The target is a thioredoxin from Iamiaceae: MHTPTTAHPSVRVLDEASFDEVVAAPDLPVLVDFWATWCGPCAPMADVLEAFAAAEAGRVVVASVDIDAHPGLARRFEVMSAPTLLLFVDGRPEGRWVGARGPGRLREDLAPHLARG

The starting binder is a nanobody (VHH): QVQLVESGGGLVQPGGSLRLSCAASGILGEDYIEGWYRQAPGKQRELVARSISDTKKVYADSVKGRFTISRDNDKSTVYLQMNSLKPEDTAVYYCNIAQFDADEFHFWESWGQGTQVTVSS

The site comprises the target's helical stretch from Gly40 to Ala51, its loop from Ala100 to Gly102, and the helical turn from Pro103 to Arg105. The nanobody meets it with all three complementarity-determining regions (CDRs). Residues are numbered sequentially along each chain, not by an antibody scheme. All structures and effects here come from computation, and none from experiment. Each design makes replacements in the incumbent, the best binder so far.

Design 1 changes arginine 50 to threonine in CDR2 and phenylalanine 100 to tryptophan in CDR3. Arg50 forms a salt bridge with target Asp47, and Phe100 lies against target Pro44, Ala100, Arg101 and Gly102. The pair is predicted to be severely damaging. No reliable complex emerges, and the lost charge, the larger ring or both could be responsible.

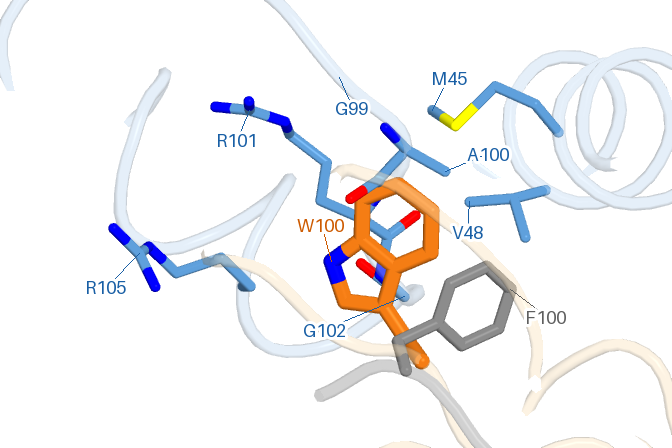
Phenylalanine 100 to tryptophan, overlaid on the earlier pose, with the old side chain gray, the new one orange, and target residues including Val48, Ala100 and Arg101 blue. Throughout, dashed lines are the polar contacts of just the one model drawn; some don't hold up in repeat predictions, and the text doesn't count them.

Design 2 takes phenylalanine 107 to tyrosine, at a CDR3 position resting on target Pro41 and Pro44. The replacement is predicted to be tolerated, with no real gain, and the incumbent stays. Tyrosine covers the same prolines, so its hydroxyl seems to add little.

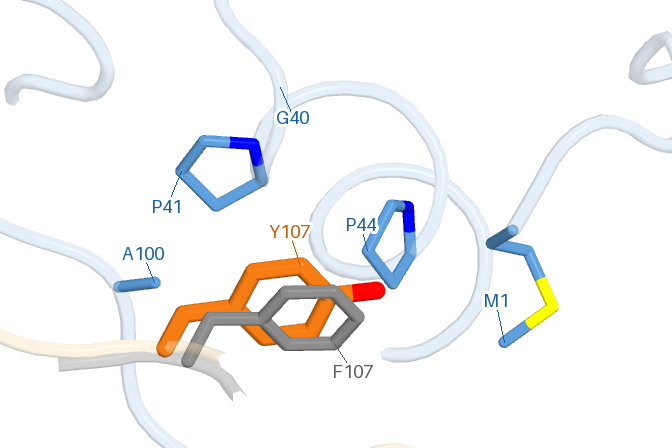
Phenylalanine 107 to tyrosine beside target Pro41 and Pro44.

Design 3 combines phenylalanine 100 to tryptophan with phenylalanine 107 to arginine. The old rings share target Pro44 and extend to the Ala100 loop and Pro41, respectively. The calculation strongly disfavors this design and cannot place it with confidence. Altering both rings may spoil the fit over the prolines.

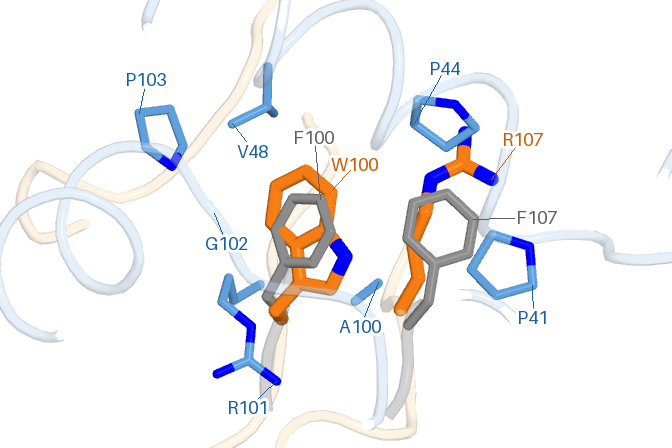
Phenylalanine 100 to tryptophan and phenylalanine 107 to arginine near target Pro41, Pro44 and Arg101.

Design 4 changes only arginine 50 to leucine, at the salt bridge to target Asp47. It ranks far worse, with no dependable binding mode. Leucine is shorter and uncharged, so the likely cause is the loss of a partner for the target's carboxylate.

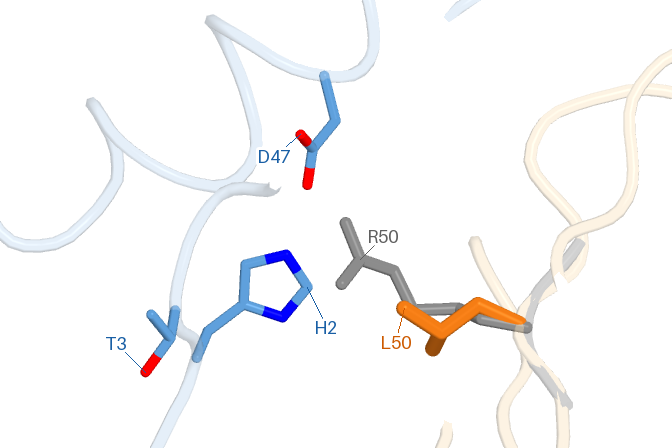
Arginine 50 to leucine near target Asp47, superposed on the earlier pose.

Design 5 takes serine 53 to threonine in CDR2, where the serine only grazes target Ala51. This is predicted to be advantageous and becomes the incumbent. The nanobody shifts, and Thr53 meets target Pro103. Binder Ile33 gains target Val48 and Pro103, while binder Arg50 gains target Pro44. The added methyl group plausibly encourages a closer fit against this nonpolar patch.

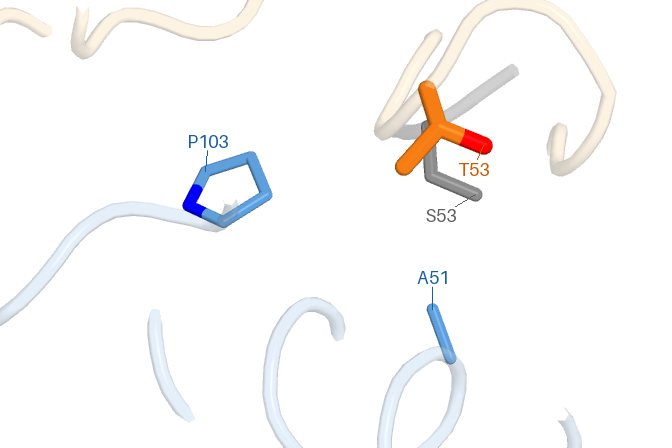
Serine 53 to threonine with target Ala51 and Pro103.

Design 6 pairs isoleucine 52 to phenylalanine in CDR2 with glutamate 104 to glycine in CDR3. Ile52 sits among target Asp47, Val48, Ala51 and Pro103, whereas Glu104 has no lasting contact. The design is predicted to impair binding greatly, and its placement is unresolved. The ring may be too bulky, or glycine may loosen CDR3.

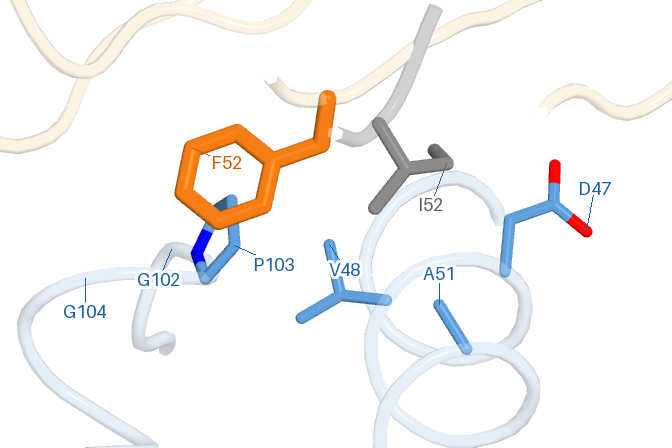
Isoleucine 52 to phenylalanine, set on the earlier pose among target Asp47, Val48, Ala51 and Pro103.

Design 7 makes aspartate 31 to leucine in CDR1 and arginine 50 to methionine. Asp31 hydrogen-bonds to the backbone of target Gly102, Gly104 and Arg105, and Arg50 contacts target Pro44 and Asp47. The result ranks far worse and yields no credible complex. A carboxylate suits the exposed backbone NH groups at the start of a helix, and leucine cannot replace it there, but losing Arg50 might alone explain the outcome.

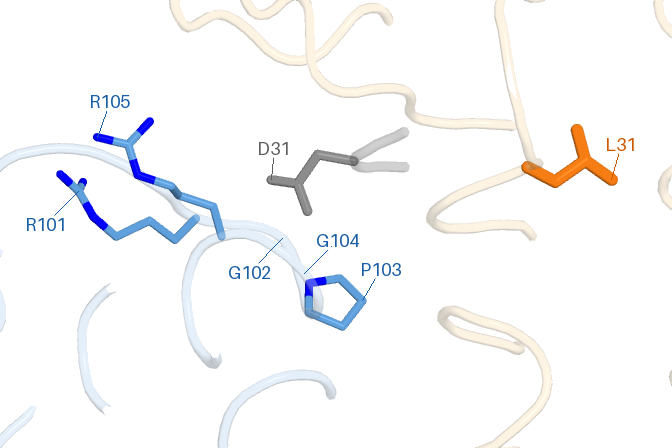
Aspartate 31 to leucine beside target Gly102, Gly104 and Arg105, overlaid on the earlier pose.

Design 8 joins glutamine 99 to aspartate with phenylalanine 107 to tyrosine, both in CDR3. Gln99 makes no persistent contact, and Phe107 covers target Pro41 and Pro44. The calculation favors the pair, and both replacements are carried forward. Tyr107 keeps only Pro41 and Asp99 has no regular partner, so the contacts do not explain the gain. Tyrosine alone was neutral in the starting binder, which hints at an indirect role for Asp99 without isolating it.

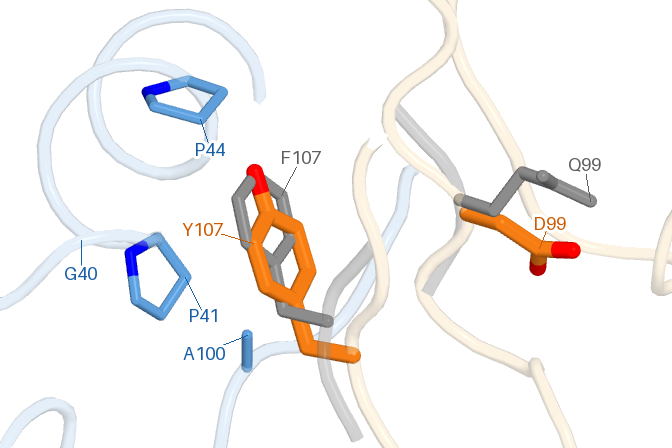
Phenylalanine 107 to tyrosine and glutamine 99 to aspartate, with target Gly40, Pro41 and Pro44.

Design 9 changes arginine 50 to valine and, in CDR3, glutamate 109 to histidine. Arg50 holds target Pro44 and Asp47, while Glu109 brushes target Gly40 and Pro44. This design ranks worse. The binder moves, with Val50 just reaching target Thr6, His109 skimming target Thr3, and binder Tyr37 meeting target Thr3 and Pro4. These contacts with the target's N-terminal tail apparently do not make up for the missing salt bridge.

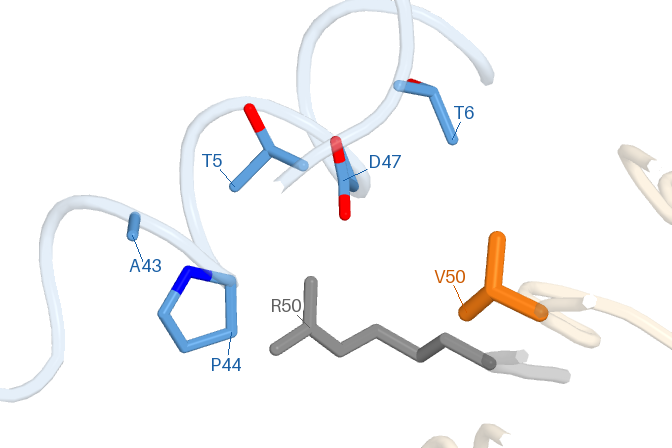
Arginine 50 to valine with target Thr6, Pro44 and Asp47.

Design 10 combines isoleucine 52 to phenylalanine with threonine 55 to aspartate in CDR2. Ile52 rests against target Asp47 and Val48, and Thr55 has no stable contact. The combination is predicted to be highly damaging, and no trustworthy pose is found. Phe52 has now fared badly with two different companions, which suggests crowding against the helix without proving it.

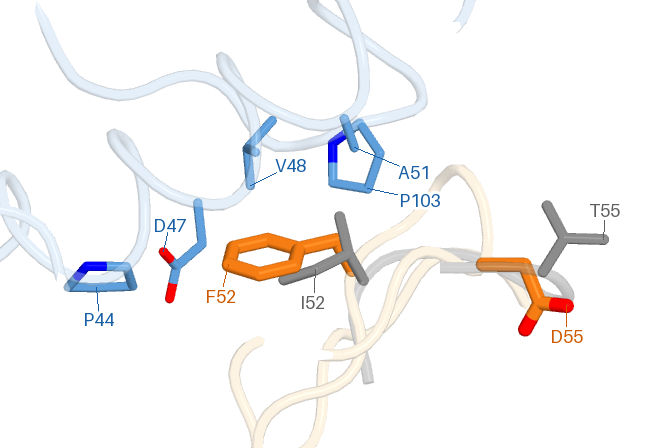
Isoleucine 52 to phenylalanine and threonine 55 to aspartate, superposed on the earlier pose near target Asp47, Val48 and Ala51.

Design 11 makes isoleucine 33 to asparagine in CDR1 and valine 58 to arginine in CDR2. Ile33 touches target Pro44, Val48 and Pro103, and Val58 leans on target Asp47. The calculation strongly disfavors it. Arg58 forms a salt bridge with Asp47, as does binder Glu30 with target Arg107, but Asn33 scarcely reaches Val48 and Pro103, and binder Arg50 leaves Pro44. New charge pairs seem unable to offset the lost nonpolar packing.

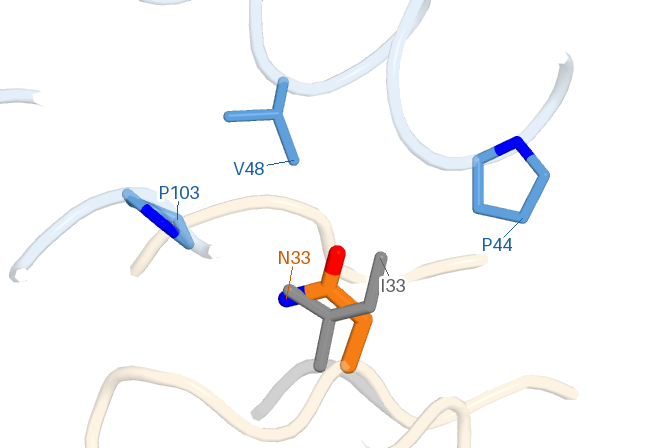
Isoleucine 33 to asparagine facing target Pro44, Val48 and Pro103.

Design 12 takes isoleucine 52 to threonine and valine 58 to isoleucine. Both old residues touch target Asp47, and Ile52 also meets Val48. The design ranks about level and is not adopted. Thr52 makes only glancing contacts, while Ile58 spreads over target Thr6, Asp47 and Glu50, and binder Phe100 gains target Pro44 and Val48. The losses and gains may cancel.

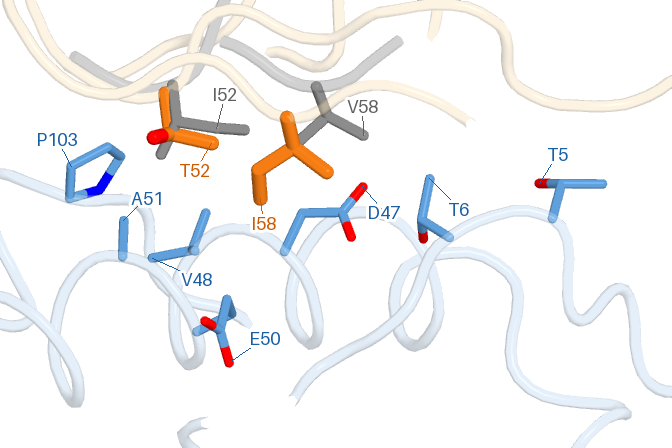
Isoleucine 52 to threonine and valine 58 to isoleucine, with target Thr6, Asp47, Val48 and Glu50.

Design 13 changes isoleucine 33 to valine, over target Pro44, Val48 and Pro103. The replacement is predicted to impair binding. Valine only brushes these residues, and binder Asp31 loses its hydrogen bond to target Gly102, although other binder residues pick up Pro44 and Pro103. Position 33 appears to need isoleucine's reach as well as its nonpolar character.

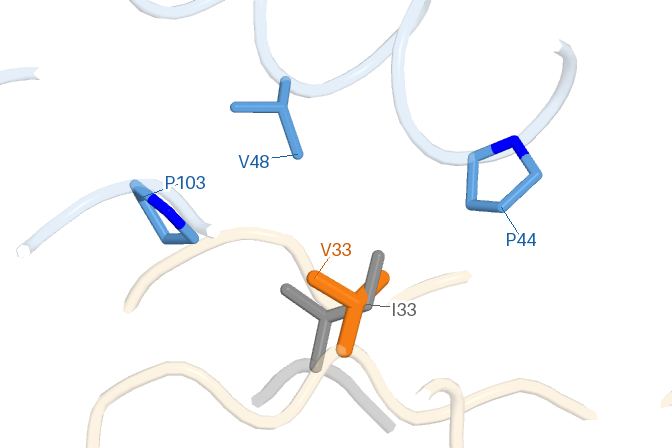
Isoleucine 33 to valine opposite target Pro44, Val48 and Pro103.

Design 14 pairs phenylalanine 105 to proline with tyrosine 107 to serine in CDR3. Phe105 has no consistent contact at this stage, and Tyr107 lies on target Pro41. The pair is predicted to improve binding and enters the incumbent. Neither new residue holds the target, but binder Phe100 gains target Pro41 and Pro44, and Thr53 gains target Pro103. Some contacts of binder Asp31 and Ile33 lapse. Proline and the smaller serine may together reshape CDR3 so that Phe100 sits better.

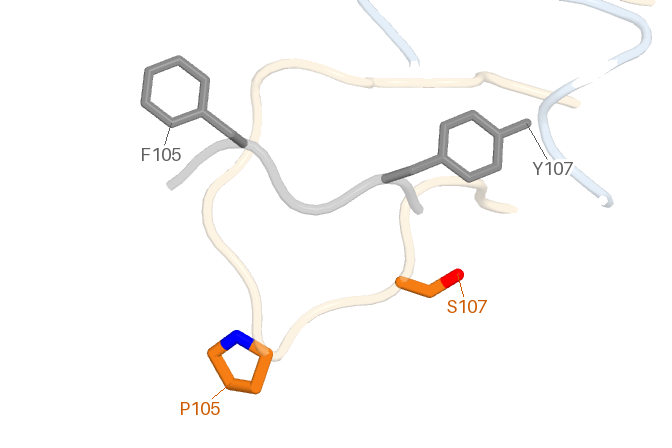
Tyrosine 107 to serine and phenylalanine 105 to proline, with the old binder overlaid on the new pose and no target residue near enough to draw.

Design 15 returns serine 107 to tyrosine, where the serine has no steady partner. It ranks far worse. The pose moves, and Tyr107 occupies target Gly40 and Pro41 while binder Trp108 loses both. A ring at 107 was acceptable earlier, but in the loop containing Pro105 it appears to compete with the tryptophan.

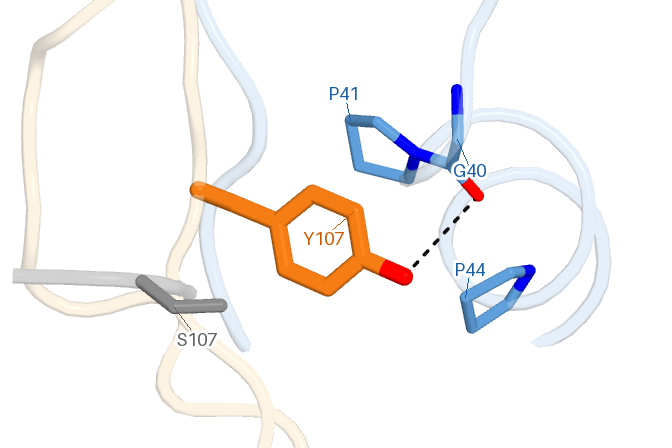
Serine 107 to tyrosine near target Gly40, Pro41 and Pro44, with the old binder superposed on the new pose.

Design 16 makes arginine 50 to glutamate and phenylalanine 100 to asparagine. Arg50 engages target Pro44 and Asp47, and Phe100 spans target Pro41, Pro44, Ala100 and Arg101. The predicted damage is severe, with no convincing complex. Glutamate would face a like charge on Asp47, and asparagine offers little nonpolar surface, so either could be at fault.

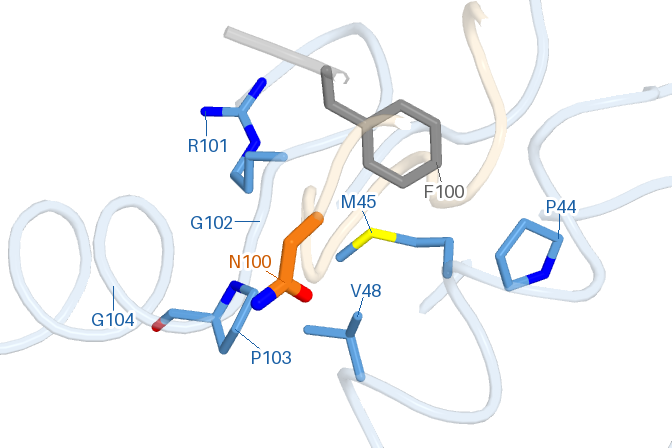
Phenylalanine 100 to asparagine, set on the earlier pose near target Pro44, Val48 and Arg101.

Design 17 changes aspartate 101 to glutamine in CDR3, where the aspartate forms a salt bridge with target Arg105. The calculation is essentially indifferent, so Asp101 stays. Gln101 makes only faint contact with Arg105, and binder Trp108 adds target Pro44. This salt bridge may contribute little, or the added packing may compensate.

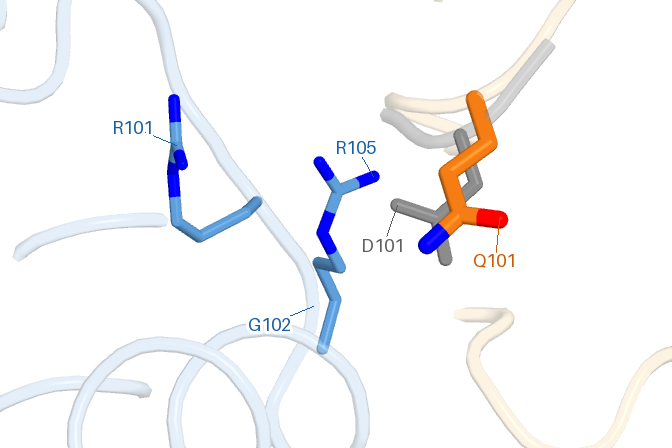
Aspartate 101 to glutamine with target Arg101, Gly102 and Arg105.

Design 18 combines lysine 56 to proline in CDR2 with proline 105 to phenylalanine. Lys56 lies against target Ala51, and Pro105 has no regular contact. The pair is strongly disfavored by the calculation. Pro56 hardly meets Ala51, and Phe105 finds no partner. In the shifted pose, binder Asp31 loses its hydrogen bond to target Arg105 and Ile52 leaves target Asp47, despite a new salt bridge from binder Asp54 to target Arg107. Adding or removing a proline could distort either loop.

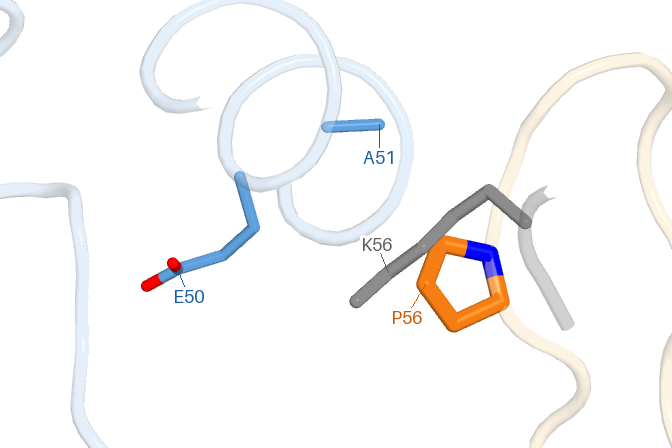
Lysine 56 to proline beside target Glu50 and Ala51.

Design 19 takes glycine 29 to phenylalanine in CDR1 and histidine 106 to threonine in CDR3. Neither old residue has a lasting contact with the target. The design ranks worse. The new residues also make none, and binder Ile52 even gains target Ala51, so the contacts leave the decline unexplained.

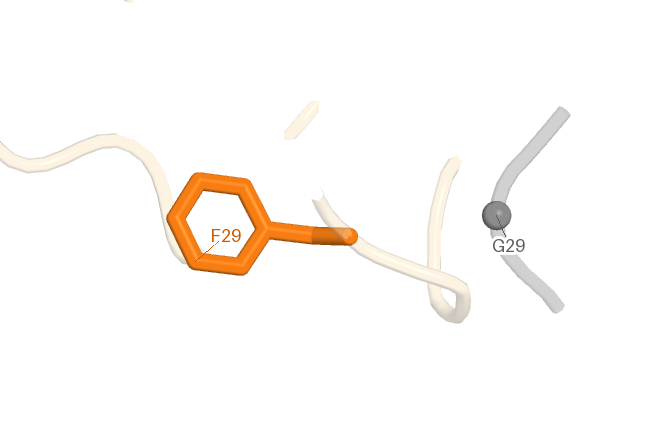
Glycine 29 to phenylalanine, with the old binder overlaid on the new pose and no target residue within drawing range.

The best overall is design 14, which ranks far better than the start and has a confidently predicted interface. Its net replacements are serine 53 to threonine, glutamine 99 to aspartate, phenylalanine 105 to proline and phenylalanine 107 to serine.

Its sequence is: QVQLVESGGGLVQPGGSLRLSCAASGILGEDYIEGWYRQAPGKQRELVARSITDTKKVYADSVKGRFTISRDNDKSTVYLQMNSLKPEDTAVYYCNIADFDADEPHSWESWGQGTQVTVSS

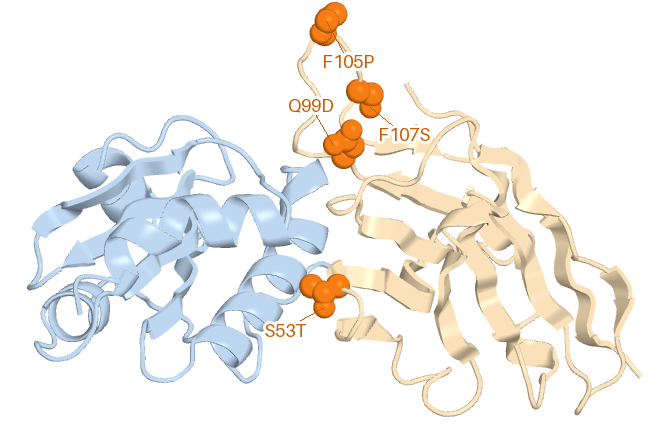
The whole final complex, with the target pale blue, the binder pale orange, and side chains that differ from the start as orange spheres.

The predictions favor a binder with a long, positive side chain at 50, where arginine pairs with target Asp47. Around it they favor aliphatic packing, with Ile33 on target Val48, Ile52 on Asp47 and Val48, and Thr53 on Pro103. Binder Val58 and Lys56 extend this face along target Asp47 and Ala51. Binder Asp31 accepts hydrogen bonds from the backbone of target Gly104 and Arg105, and binder Phe100 and Trp108 supply aromatic cover for the target's Gly40, Pro41 and Pro44, with Phe100 also reaching Ala100 and Arg101. These three binder residues look worth keeping, though none is replaced on its own. The salt bridge from binder Asp101 to target Arg105 appears dispensable.

In CDR3 the predictions favor Asp99, Pro105 and Ser107, which have no steady contacts and may act through loop shape. They argue against removing the positive charge at 50, shortening Ile33, or restoring tyrosine at 107 alongside Pro105. Less certainly, since these come only in combinations, they also argue against phenylalanine at 52, proline at 56, and tryptophan or asparagine at 100.